User: The target is the FlgN protein from Corynebacterium: MHIDTEKSLRTLQQLRDQLETFAADLRGSEPIVTSDMLGEGFADQARIIARQLNSIHQENLRRSLTLINATRKAEAQIHELVRQEAVNVHTLGAIDAEGATR
The starting design is a 91-residue minibinder: MKKSISEEIADEILKFLLELTAEELIDQGAKTVAELTGDIEEAKELLRKAIKELFKELPPGLNPSSAPEAYKKIQQIFIEVFKEAREKKEQ

Modelled complex:
């Protein structure tokens, strides 16, 4: 099986850049719920909603970072494939040259 | 216009994250809305309905430039549904 490693790396690098941009924007999208947003007599509920929205927000920040790290690991795996392919080509070249001297 | 494969993958990932945000909003928010409706399944349906209407208004193909605004709108749905439920109870 042949994998186009250069195209795969470019795709992963572009994907990581897009995810990093989204994660940065997400950090600027922290939910703001003031005590008076739900009207008179509902300040406690506003506080509960604020905590619920912040919990979801923190989880999404964590997910975004996890996805970014996954792209970095995939890039590292492709770099290892490139390294292994270069080793294999070198080994085959040495075998061919040895065979030709016979 | 044509999207690159990396843009298509990013759009699907961002859509998935928005869907997870919406699901967690329903799961966690229904308890608070149910304080007004008295019925947690009714509270969940109010939240689902509002989220469904929001997703109908989203542009096709989310991307890094449009996804943060959609994310903020999902956060606001909780507040809007709570206010709607309060108004019905006061009638």
């Amino acid at each position: 099986m042949h994998i186009d490693t250069e195209k795969s790396l470019r795709t992963l690098q572009q994907l990581r850049d897009q995810l990093e941009t989204f994660a940065a924007d997400l950090r600027g999208s922290e939910p703001i719920v003031t005590s008076d947003m739900l009207g008179e007599g509902f300040a406690d509920q506003a506080r509960i909603i604020a905590r619920q929205l912040n919990s979801i927000h923190q989880e999404n920040l964590r997910r975004s970072l996890t996805l970014i790290n996954a792209t970095r690991k995939a890039e590292a795996q492709i770099h290892e494939l490139v390294r292994q392919e270069a080793v294999n080509v070198h080994t085959l070249g040495a075998i061919d040259a040895e065979g030709a001297t016979r | 216009m044509k999207k690159s494969i990396s843009e298509e993958i990013a759009d699907e990932i961002l859509k998935f994250l928005l869907e997870l945000t919406a699901e967690e909003l329903i799961d966690q928010g229904a308890k608070t809305v149910a304080e007004l409706t008295g019925d947690i399944e009714e509270a969940k349906e109010l939240l689902r309905k509002a989220i469904k209407e929001l997703f109908k208004e989203l542009p096709p193909g989310l991307n890094p430039s449009s996804a943060p605004e959609a994310y903020k709108k999902i956060q606001q749905i909780f507040i809007e549904v709570f206010k709607e439920a309060r108004e019905k109870k006061e009638q």
Where do they meet?

Advisor: Binder helices 1 and 3 lie against a mostly helical surface of FlgN. The site includes nonpolar L15, F22, I49 and I56, polar Q52, N60 and R63, and loop residues L38 and F42. All structures and binding effects here are computed, and would need experiments to confirm them. Each mutant is compared with the reference, the best design so far.

User: What do I5A and E24D do to the binder?

Advisor: Predicted binding is essentially unchanged, so the starting design remains the reference. Alanine gives up the contact I5 makes with target T11. Aspartate is shorter than glutamate but has the same charge, and it keeps both the packing against target I56 and the salt bridge to target R63.

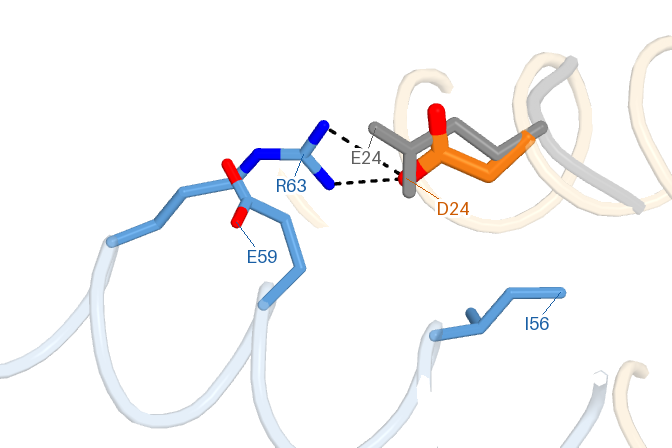
E24D beside target I56, E59 and R63, with the old side chain gray, the new one orange and target residues blue. Each close-up shows one of several predicted models, with close polar atoms joined by dashes; a bond that most other predictions lack is treated as absent in the text.

User: And Q28F with L36E?

Advisor: They bring a large predicted loss. In the reference, Q28 makes a backbone hydrogen bond with target Q52 and rests on target I56, while L36 grazes target F42. The mutant cannot be placed reliably. Either a bulky ring replacing the amide or a new charge near F42 could be responsible.

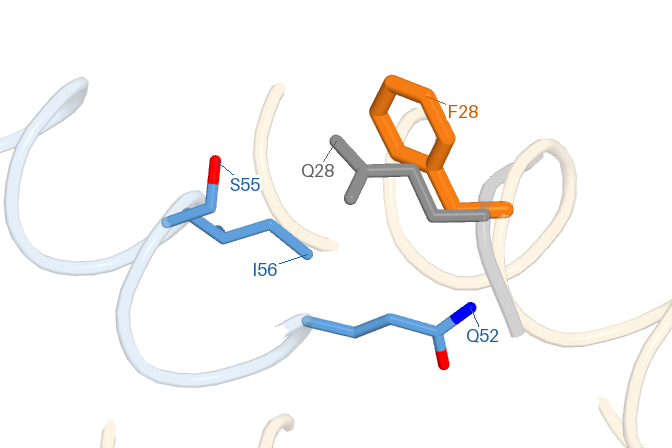
Q28F with target Q52, S55 and I56.

User: What about G29D?

Advisor: Predicted binding is weaker. G29 only brushes target Q52, and there may be little room for a charged side chain in its place. That is an inference, since the mutant's binding arrangement is uncertain.

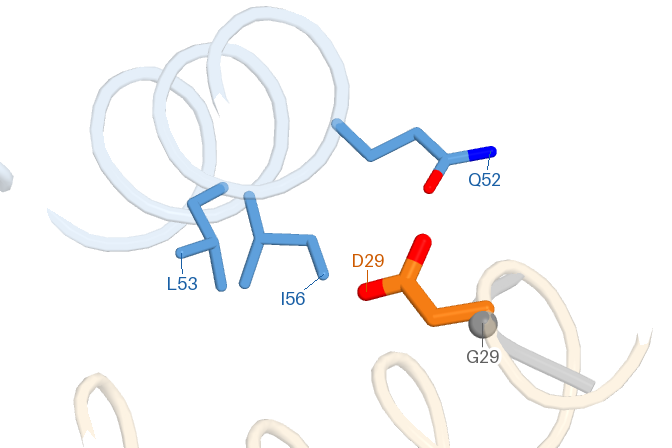
G29D near target Q52, L53 and I56.

User: How does E24V fare?

Advisor: The modelled interaction gets much weaker, and no dependable complex emerges. Valine cannot make the salt bridge that joins E24 to target R63. Since aspartate keeps that bridge and is tolerated, the negative charge probably matters more than the length of the side chain.

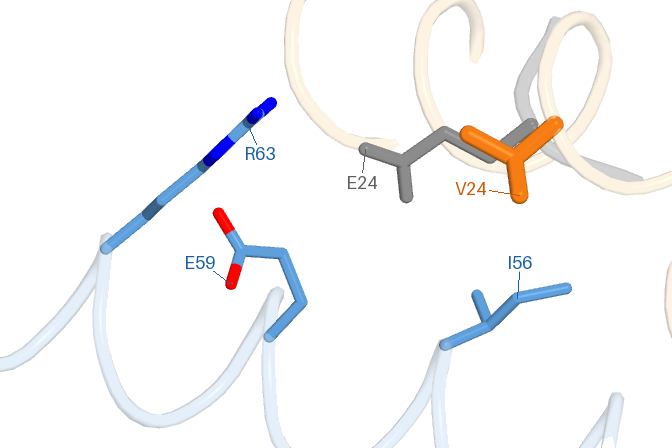
E24V facing target I56, E59 and R63.

User: What happens with F82M and R86L?

Advisor: The pair gives a predicted loss. The F82 ring contacts target L38, F42, Q45 and I49, whereas methionine keeps only I49. L86 lies against target L38 and Q45 but lacks arginine's hydrogen bond to the L38 backbone. New contacts from binder L36 and I79 apparently do not compensate, and the cost could come from either mutation.

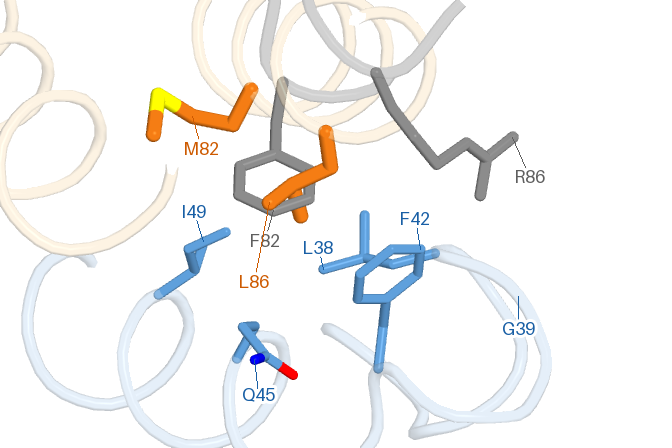
F82M and R86L among target L38, G39, F42, Q45 and I49.

User: And L20E with K72Q?

Advisor: Binding is predicted to weaken. E20 gains a salt bridge to target R63, but Q72 loses lysine's contact with target S29, and binder E24 now sits near the like charge of target E59. These costs may outweigh the added bridge.

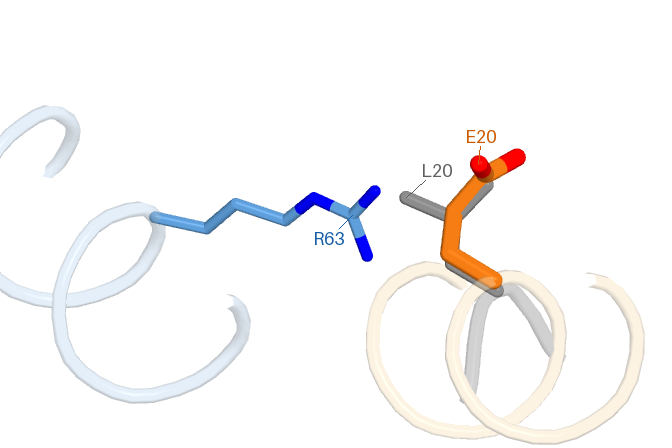
L20E next to target R63.

User: What do E7T and L14N do?

Advisor: The predicted loss is large, leaving no trustworthy pose. E7 hardly reaches target Q18, while L14 sits against the ring of target F22. A polar asparagine at that nonpolar contact is the likelier cause, though the mutations are not separated.

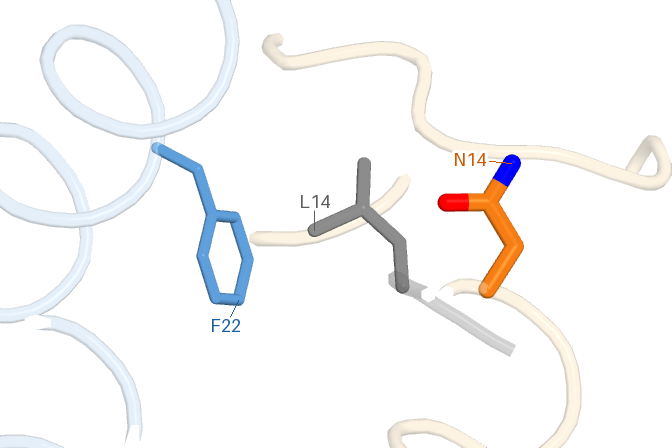
L14N by target F22, with the mutant laid onto the reference pose.

User: How about L14F with R86K?

Advisor: This is a predicted gain, and the mutant becomes the reference. F14 still meets target F22, now ring against ring. K86 preserves arginine's hydrogen bond to the target L38 backbone and its packing against F42. Binder Y71, meanwhile, loses its hydrogen bond and packing with target H57, so the contacts do not clearly explain the gain.

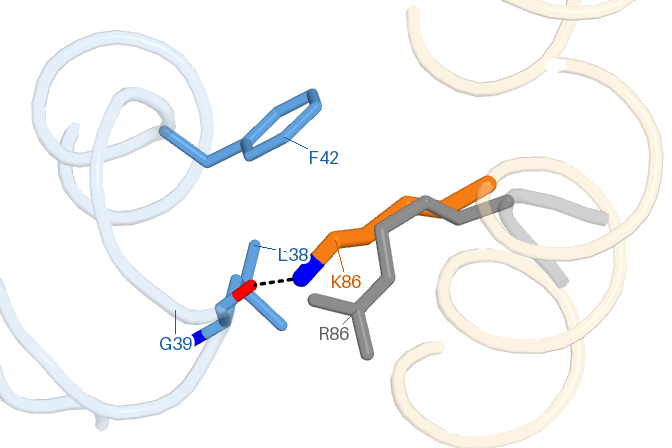
R86K alongside target L38, G39 and F42.

User: What comes of A67G and I79V?

Advisor: The modelled interaction gets weaker. Without alanine's methyl group, position 67 scarcely reaches target F22, although V79 settles against target V33, which isoleucine only skims. The thinner packing at F22, or glycine's tendency to destabilize a helix, may explain the result.

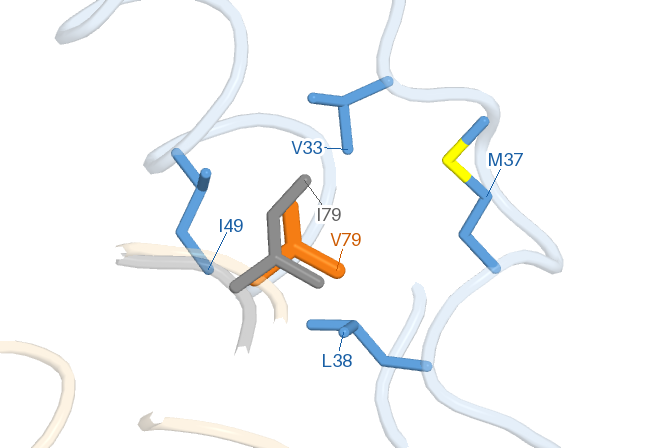
I79V with target V33, M37, L38 and I49.

User: And G29Y with Y71N?

Advisor: Predicted binding is far weaker, and the binder's placement becomes uncertain. Y71 covers target F22, L26 and N60 in the reference, a span asparagine is unlikely to match. Tyrosine at 29 also adds bulk near target Q52, so either mutation could contribute.

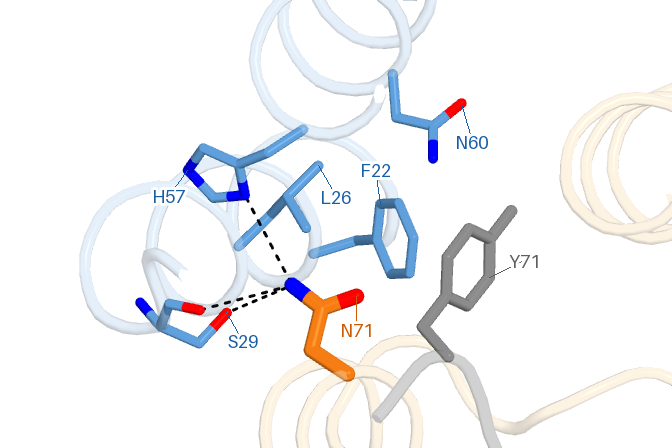
Y71N amid target F22, L26, S29, H57 and N60.

User: What is the effect of I51V and Q75S?

Advisor: Together they produce a predicted loss. Position 51, in binder helix 2, has no consistent target contact with either side chain. Q75 reaches target P31 and L53, while the shorter serine keeps only L53. Binder L17 also loses contact with target F22. Reduced packing is a plausible cause, though an effect within the binder is possible too.

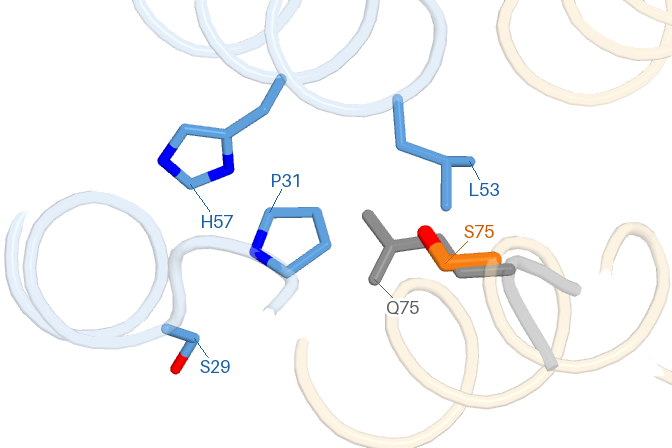
Q75S near target S29, P31, L53 and H57.

User: What about F78Y with K83L?

Advisor: Predicted binding is stronger, and both mutations join the reference. Y78 retains the ring's contacts with target I49, Q52 and L53 and adds a hydrogen bond to Q52. L83 lies against target L38 as lysine does, but offers a wholly nonpolar partner. Both changes look chemically suitable, and neither can be credited alone.

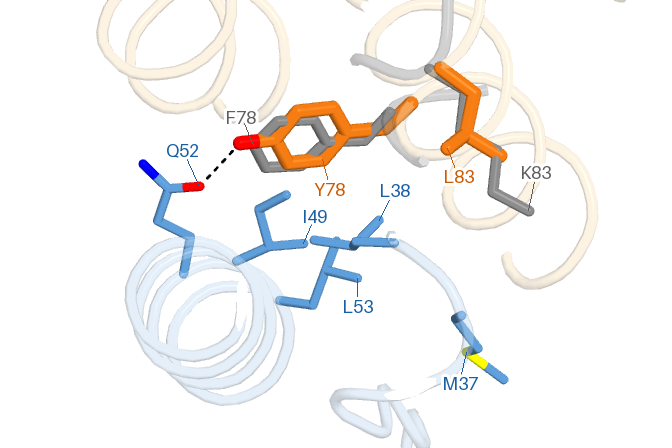
F78Y and K83L with target M37, L38, I49, Q52 and L53.

User: How does F82E fare?

Advisor: A large predicted loss follows, with no reliable bound structure. Glutamate replaces the ring that sits among target L38, F42, Q45 and I49. It probably both sacrifices packing and puts a charge into a largely nonpolar patch.

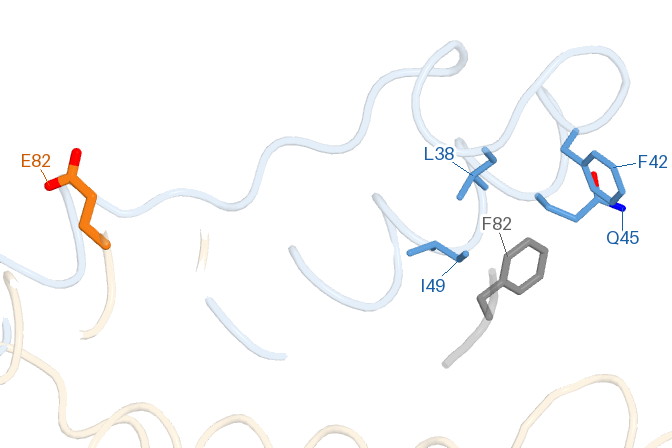
F82E laid onto the reference pose, beside target L38, F42, Q45 and I49.

User: And I9F with F82L?

Advisor: The modelled interaction weakens sharply. F9 keeps isoleucine's contact with target L15, but L82 holds only target I49, giving up L38, F42 and Q45. Binder S6 also loses contacts with target L15 and Q18. The resemblance to methionine suggests that being nonpolar is not enough at 82, although I9F may share the blame.

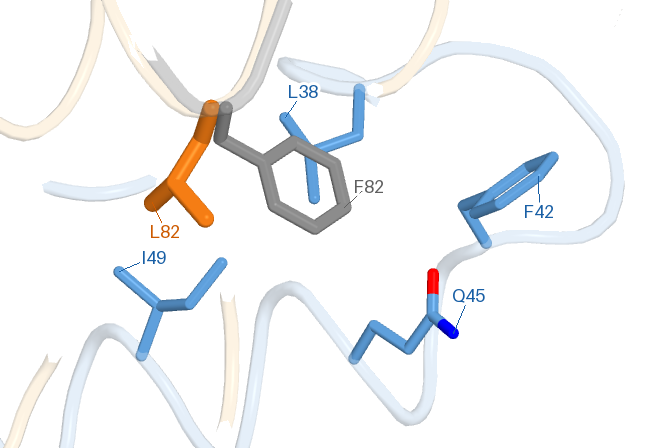
F82L facing target L38, F42, Q45 and I49.

User: What do E7N and P64V do?

Advisor: Predicted binding stays about level, and neither is kept. N7 forms a hydrogen bond to target Q18, which glutamate only grazes. In the binder's loop, V64 keeps proline's contact with target T21 but loses Q18, as do binder S6 and A10. These changes may roughly cancel.

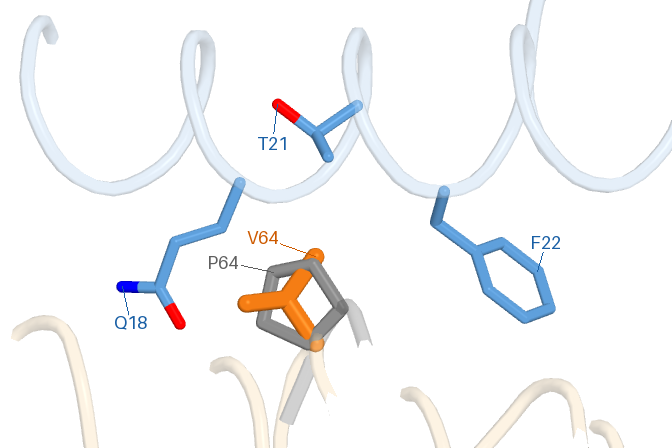
P64V beside target Q18, T21 and F22.

User: What happens with F14V?

Advisor: The modelled interaction gets stronger, making this the new reference. Valine still touches target F22. Around it, binder I13 gains contact with target L19, L17 with target F22, and Y71 with target S29, while binder P64 loses its contacts and Y71 leaves F22. The smaller side chain may let helix 1 settle more comfortably on the target.

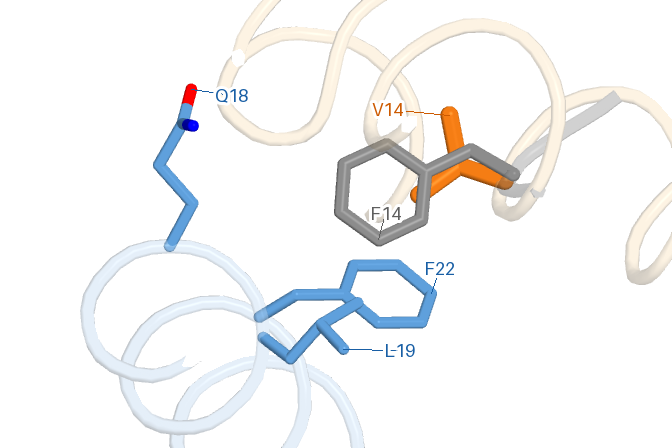
F14V with target Q18, L19 and F22.

User: How about I13L and P68V?

Advisor: The result is a predicted loss. L13 keeps target L19 and adds L67, while V68 meets target F22 and D25 just as proline does. These direct contacts do not explain it, but binder Q75 loses a hydrogen bond to the target S29 backbone, which may contribute.

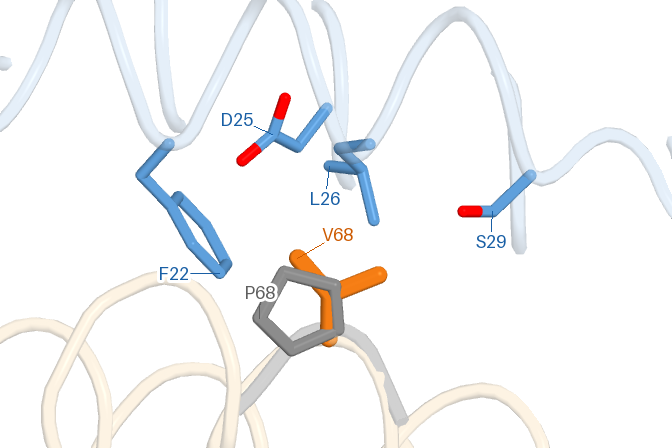
P68V near target F22, D25, L26 and S29.

User: And I5L?

Advisor: There is no appreciable change in predicted binding, so I5 stays. Both side chains rest on target T11. Together with the earlier alanine mutant, this suggests a tolerant position.

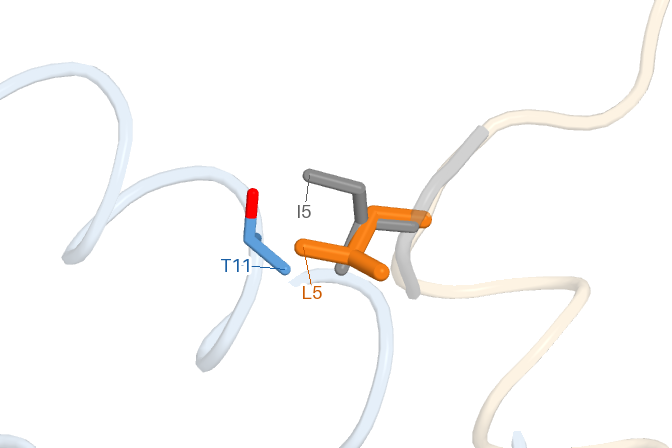
I5L next to target T11.

User: What about L20M with L36A?

Advisor: Binding is predicted to be much weaker. M20 lies against target R63 as leucine does, and A36 loses only a glancing contact with target F42. Such small contact changes do not account for the size of the effect.

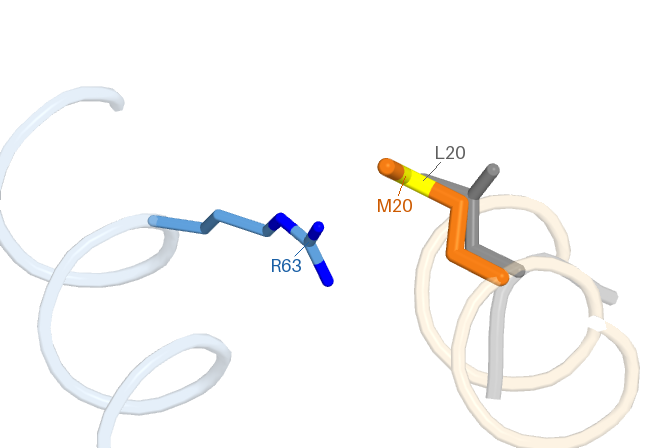
L20M beside target R63.

User: Which design comes out best overall?

Advisor: It is the reference reached with F14V, which differs from the start by L14V, F78Y, K83L and R86K. Its predicted binding is far stronger than that of the starting design, and its interface is modelled with confidence.
Its sequence is: MKKSISEEIADEIVKFLLELTAEELIDQGAKTVAELTGDIEEAKELLRKAIKELFKELPPGLNPSSAPEAYKKIQQIYIEVFLEAKEKKEQ

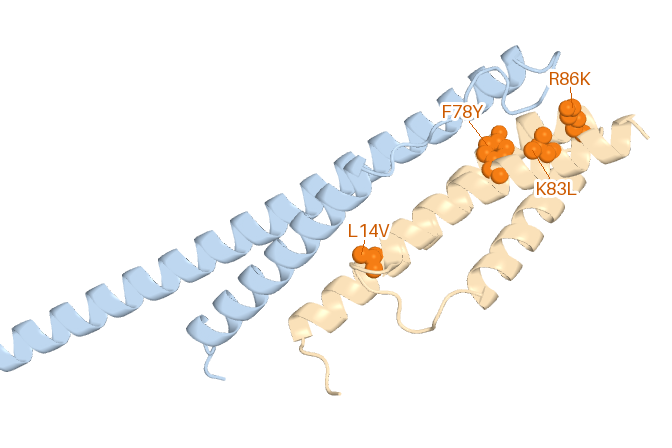
The whole final complex, with the target pale blue, the binder pale orange and side chains that differ from the start as orange spheres.

User: So what does this target want from a binder?

Advisor: On binder helix 3, the predictions favor aromatic side chains. F82 spans target L38, F42, Q45 and I49, and every mutant replacing it shows a predicted loss. Y78 combines packing with a hydrogen bond to target Q52. Nearby, nonpolar L83 covers target L38, and lysine or arginine at 86 bonds to that residue's backbone. Y71 and Q75 also appear worth keeping, though apart from F82E the evidence on this helix comes from paired mutations.

On helix 1, the predictions favor an acidic residue at 24 to pair with target R63, and a nonpolar one at 14 against target F22, with valine preferred to phenylalanine. Glutamine at 28 and glycine at 29 seem to suit the surface around target Q52, while position 5 accepts some variety.

The clearest things to avoid are a negative charge at binder positions 82 or 29, and loss of the acid at 24. More tentatively, the predictions argue against a polar residue at 14, shorter side chains at 67, 71 or 75, and replacing L20 or L36.